# Mutating a minibinder against an Oscillospiraceae thioredoxin

The target was a thioredoxin from Oscillospiraceae, a member of a family of small redox proteins.

Target sequence: MPARVSADNFESEVLESQIPVLVDFYSDSCVPCKKIAPVLSKLETEYAEKVKIVKINTNFDTEITEKYGIEATPTLVLLNKGDEVSRLKGAVSRDDIVSLIDNIKEQI

Starting binder, 79 residues: MLSQEQKEEIVLIIAYNLASKQLRNIPGYTEEEAREKYEELVAKFRKQSEEDIRIWIAGEDEPDSKEAVAKLKKILAEQ

Folding the sequences together gives this model.
């Protein structure tokens, strides 16, 4: 299961990562967020060498949420060495996430 | 299938758990702010279908929701 990241460890866990990081911005009351959570847990294991997956609770980490302009949950933001490469918003499917991960090389 | 009473009980438990978590992150909140947060969450989950509520319960894995989720799963098992 993706680790929850907060302001305390965002720099070390996300910005300083040597591999791309897929950040799952979620909220407590978001039903679609709960739908993709098990998908992300499986993909975290399957793609462990290619991408790091973490999650950020928008109800709690409002400064980070605002910094990345998160307007809806779920929003998945792909970062490479701290630089935003792409994002997926809203009713995100498993196929959308897999396509994003498979195409990381073309995006960096 | 949930009765109306079971659905209402579930909604109130979810809303209380989430409101409590979020209010602890707001220093100096007033009683009115607490009531507004709780009522907002109640209203949001009252609008959810039984299917969406079951999805939420199955997917909720935050450590500080563990006790609430256990209670919710117990209610669901009374079918």

The target site comprised helical V31, K34, K35, A37, P38 and S41, strand residues Y26, K55 and N57, and loop residues M1, R4, D28, S29 and F60. Each candidate was compared with the parent, the best design up to that point. All structures and binding effects came from computation, not experiment.

## 1. Q22V + G59W

Q22V + G59W scored below the parent. In binder helix 1, Q22 had hydrogen-bonded to target D28 and rested against N59 and F60, whereas valine made no lasting contact. In helix 3, W59 reached target M1, A37, P38 and S41, but that added surface apparently did not cover the pair's costs.

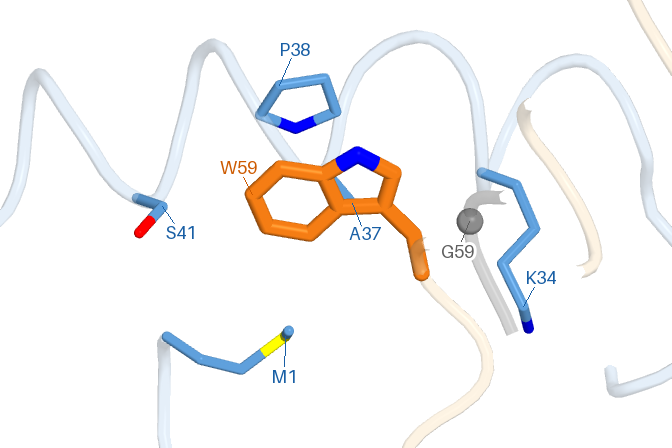
G59W near target M1, K34, A37, P38 and S41, with the old residue gray, the new one orange and the target's residues blue. Throughout, dashed lines are the polar contacts of just the one model drawn; the discussion ignores those that don't recur across predictions.

## 2. F45L

F45L was predicted to destabilize the complex greatly. The helix 2 phenylalanine had lain against target S29, and with leucine no reliable binding mode emerged. The larger ring may have supported both the interface and the binder's fold.

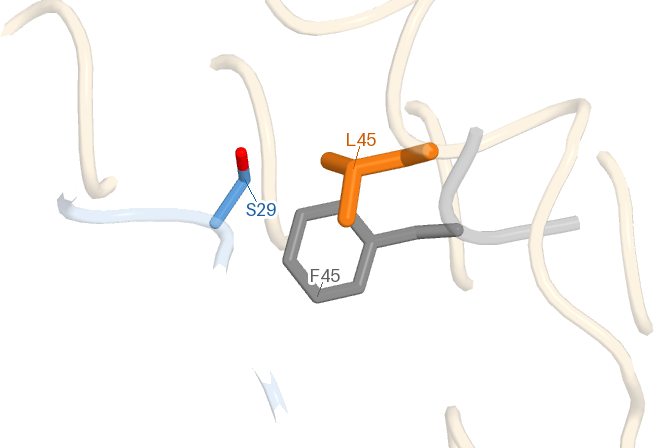
F45L beside target S29.

## 3. Q48Y + P63D

Q48Y + P63D improved predicted binding and became the parent. Binder loop residue Q48 had only grazed target V31, while tyrosine lay against it and hydrogen-bonded to the backbone of S29 and V31. Position 63 in helix 4 had no stable contact either way, making tyrosine the likelier contributor, though it was not tested alone. Binder D52 gained a salt bridge to target K35, while binder K21 and D61 lost theirs.

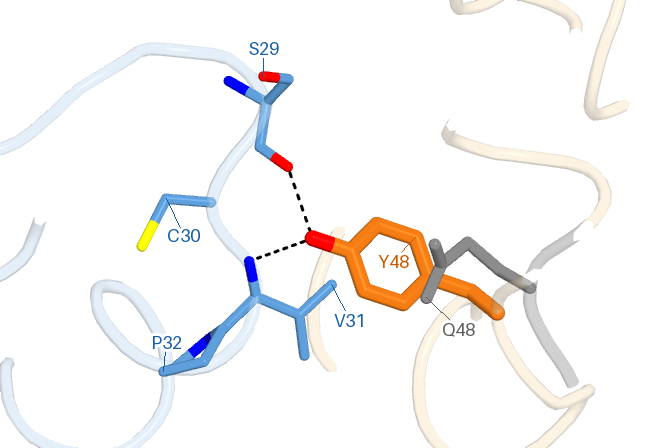
Q48Y beside target S29, C30, V31 and P32.

## 4. K21D + E60S

With K21D + E60S, computed binding went down. D21 in binder helix 1 put a negative charge near target D28, and the loop serine gave up E60's salt bridge to target K34. Either could have hurt, despite new bridges from binder D63 and D64 to target K34 and R4.

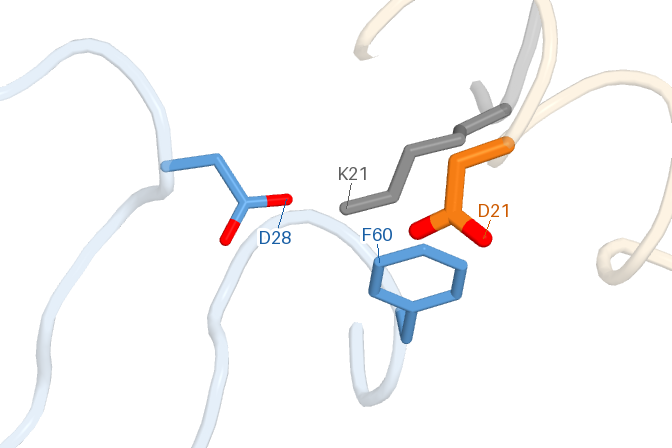
K21D near target D28 and F60.

## 5. L18M + I55V + G59S

L18M + I55V + G59S scored far below the parent. Binder M18 still met target D28 and S29, V55 still met V31 and K35, and S59 made fuller contact with K34 than glycine had. These contacts did not explain the drop.

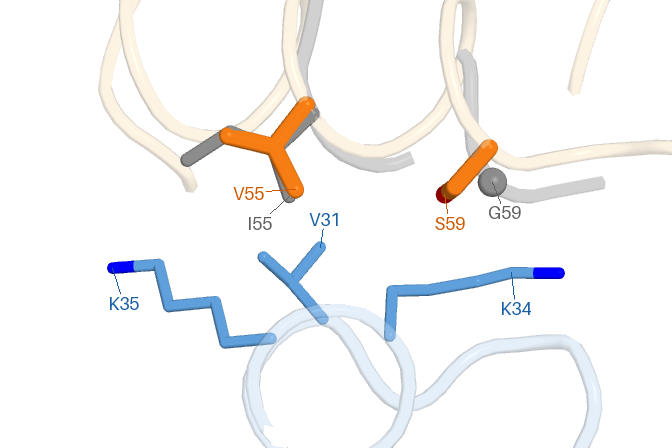
I55V and G59S near target V31, K34 and K35.

## 6. W56Q

W56Q was predicted to bind much worse. The helix 3 tryptophan had hydrogen-bonded to the backbone of target D28 and covered V31 and K34, and without it the binder could not be placed with confidence. Glutamine can also donate a hydrogen bond, so the broad, rigid ring probably mattered.

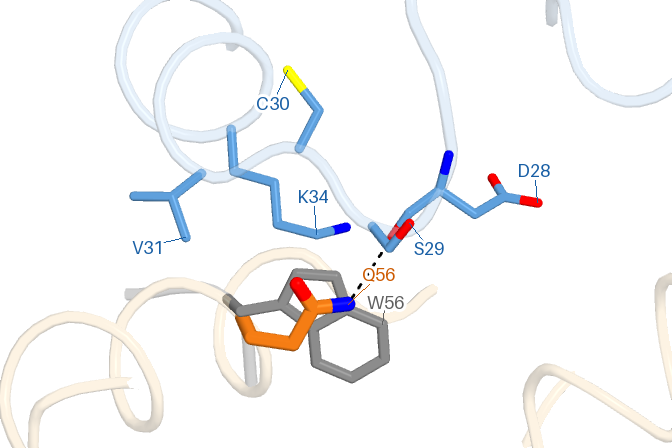
W56Q beside target D28, S29, C30, V31 and K34.

## 7. D52W

D52W sharply reduced predicted binding. In helix 3, tryptophan kept the contact with target V31 and added P32, but forfeited the salt bridge to K35. Binder Y48 also lost its hydrogen bond to target V31, suggesting that the bulky ring disturbed its neighbor.

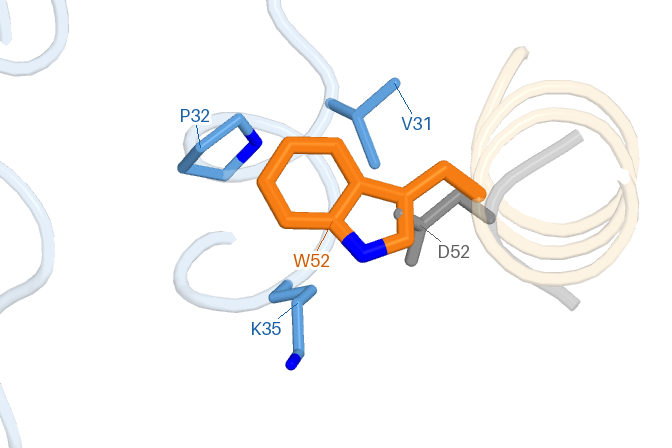
D52W near target V31, P32 and K35.

## 8. D61W

D61W was predicted to destabilize the complex. The loop aspartate had only skimmed target M1 and K55, and tryptophan found no stable partner. Next door, binder E60 lost its salt bridge to target K34, a possible cost that its new contacts did not offset.

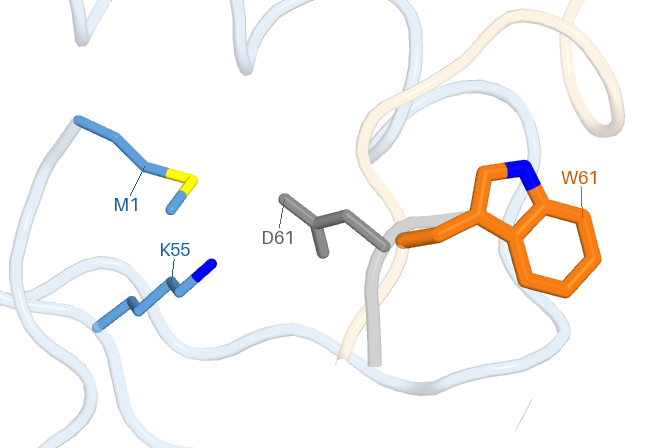
D61W near target M1 and K55.

## 9. E62D

E62D scored above the parent and was carried forward. The shorter loop side chain lost a hydrogen bond to target Y26 and held no persistent contact in this model. Binder K21 regained its salt bridge to target D28, but that had also happened in lower-scoring candidates, so the cause remained unclear.

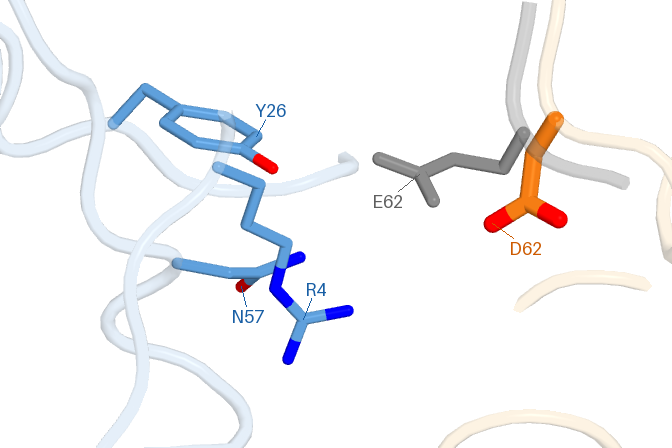
E62D near target R4, Y26 and N57.

## 10. Q22E

Q22E left predicted binding about unchanged and was not kept. Glutamate stayed against target N59 but lost F60, suggesting that this position tolerated a charged side chain of similar length.

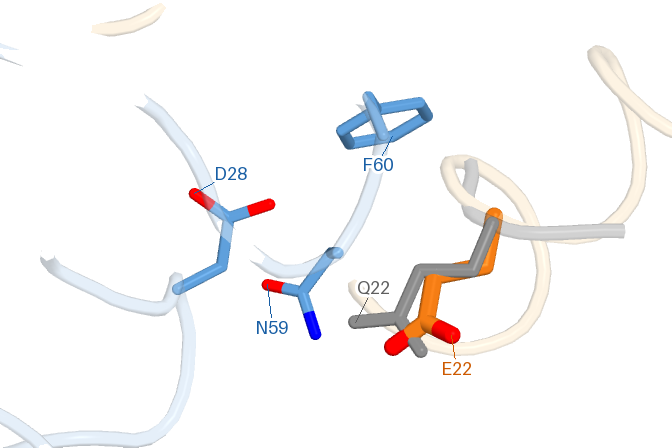
Q22E near target D28, N59 and F60.

## 11. K21L + Q22D + K47E

Computed binding fell steeply with K21L + Q22D + K47E. Binder L21 lost the salt bridge to target D28 and most of its contact with F60. D22 left target N59 and F60 and brought negative charge close to D28, while position 47 in helix 2 remained off the interface. Trading attraction for repulsion at that target aspartate was a plausible cause.

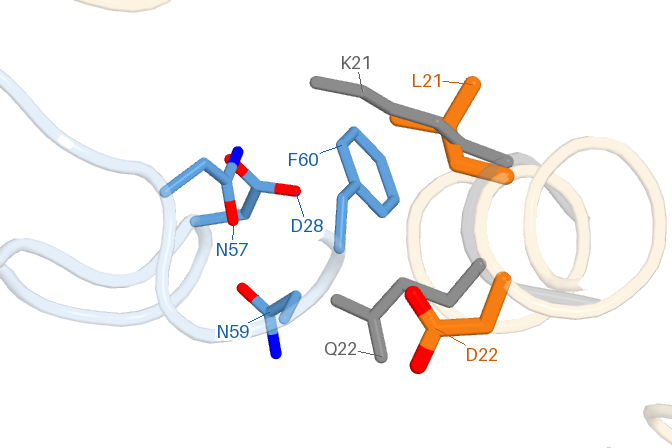
Q22D and K21L near target D28, N57, N59 and F60.

## 12. L18S + Q22S

L18S + Q22S was predicted to bind far worse. Binder L18 had covered target D28 and S29, but serine only brushed D28, and S22 no longer held N59 or F60. The binder shifted, and its K21, Y48 and D52 lost contacts too. Together, the small side chains probably left helix 1 too little surface to seat itself.

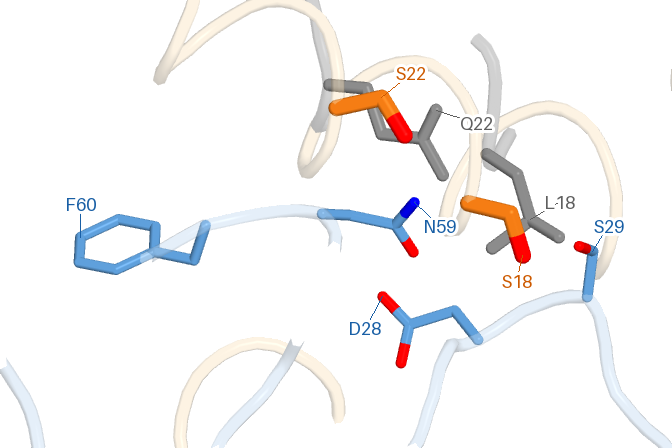
Q22S and L18S near target D28, S29, N59 and F60.

## 13. N17H + Y29E + Y48W

N17H + Y29E + Y48W was predicted to stabilize the complex and became the parent. Binder positions 17 (helix 1) and 29 (loop) had no lasting target contact before or after. W48 stayed against target V31 without tyrosine's backbone hydrogen bonds, suggesting that aromatic bulk mattered more than those bonds. Binder I26 and I55 gained contact with target F60 and K34 respectively, while binder D52 lost its salt bridge. No mutation could be credited individually.

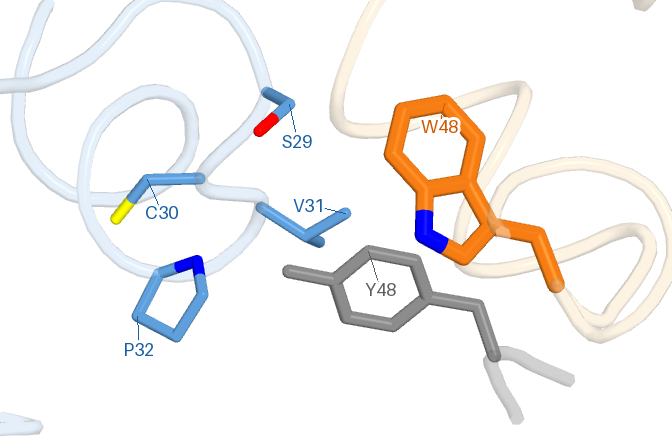
Y48W beside target S29, C30, V31 and P32.

## 14. I26V + D62N

I26V + D62N scored far below the parent. In this parent's model, binder D62 lay against target Y26, hydrogen-bonded to it and formed a salt bridge with K55, despite sitting near D28. Neutral asparagine only grazed target D28, and binder D61 also lost its bridge to K55. Binder loop residue V26 still met target F60, so the lost charge was the likelier cause.

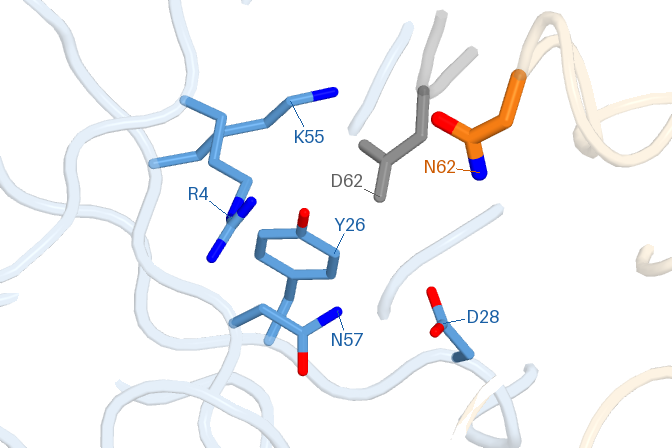
D62N near target R4, Y26, D28, K55 and N57.

## 15. D62K

D62K reduced predicted binding. Lysine kept none of the aspartate's contacts with target Y26 and K55. A positive charge probably suited the surroundings of target K55 and R4 poorly.

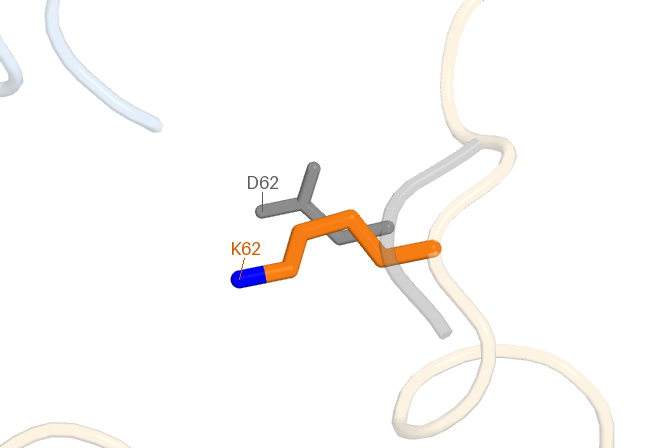
D62K, with the old binder overlaid on the new pose and no target residue near enough to draw.

## 16. K21R + D61E

With K21R + D61E, computed binding went down. Binder R21 reproduced lysine's contacts with target D28 and F60 and its closeness to R4. Binder E61 retained target M1 and K55 while adding A37 and a hydrogen bond to S41. Nothing in these contacts accounted for the decline.

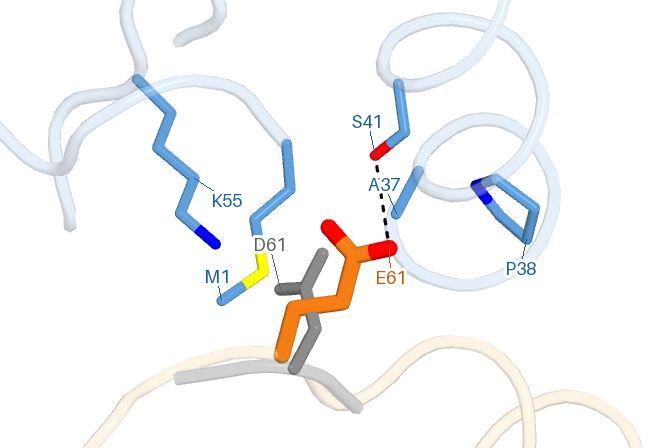
D61E near target M1, A37, P38, S41 and K55.

## 17. D63V

D63V scored about level with the parent and was not kept. The helix 4 aspartate had only brushed target M1 and valine made no stable contact, consistent with a peripheral position.

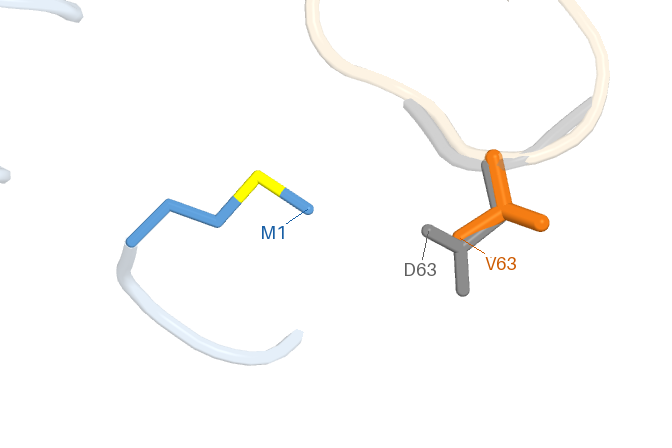
D63V near target M1.

## The final design and what the target wants

Candidate 13 was the best overall, carrying N17H + Y29E + Q48W + E62D + P63D relative to the start. It was predicted to bind far better than the starting binder, with a confidently modelled interface.

Final sequence: MLSQEQKEEIVLIIAYHLASKQLRNIPGETEEEAREKYEELVAKFRKWSEEDIRIWIAGEDDDDSKEAVAKLKKILAEQ

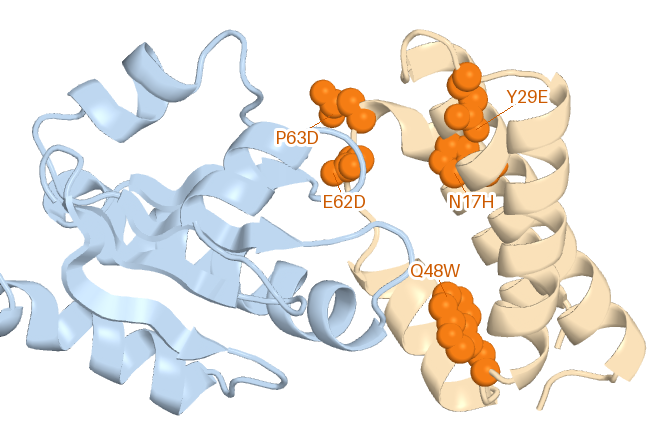
The final complex, with the target pale blue, the binder pale orange and side chains that differ from the start as orange spheres.

The predictions favored binder aromatics around target D28 to K34: F45 against S29, W48 against V31, and W56 against K34 with a hydrogen bond to the D28 backbone. Binder D52 and I55 completed the cover over target V31. Along helix 1, they favored L18 against target D28, K21 pairing with its charge, and glutamine or glutamate at 22, with target F60 met by binder K21, Q22, N25 and I26. Several of these preferences rested on combined mutations.

They also favored an acidic binder loop, with E60 facing target K34, D61 facing K55, and a short aspartate at 62 facing Y26 and K55. Binder position 63 appeared tolerant.

The predictions argued against replacing binder F45 or W56 with smaller side chains, shrinking 18 and 22 together, placing aspartate at 21 or 22 near target D28, removing the negative charge at 62, or putting tryptophan at 52 or 61. Added contacts alone did not guarantee better computed binding.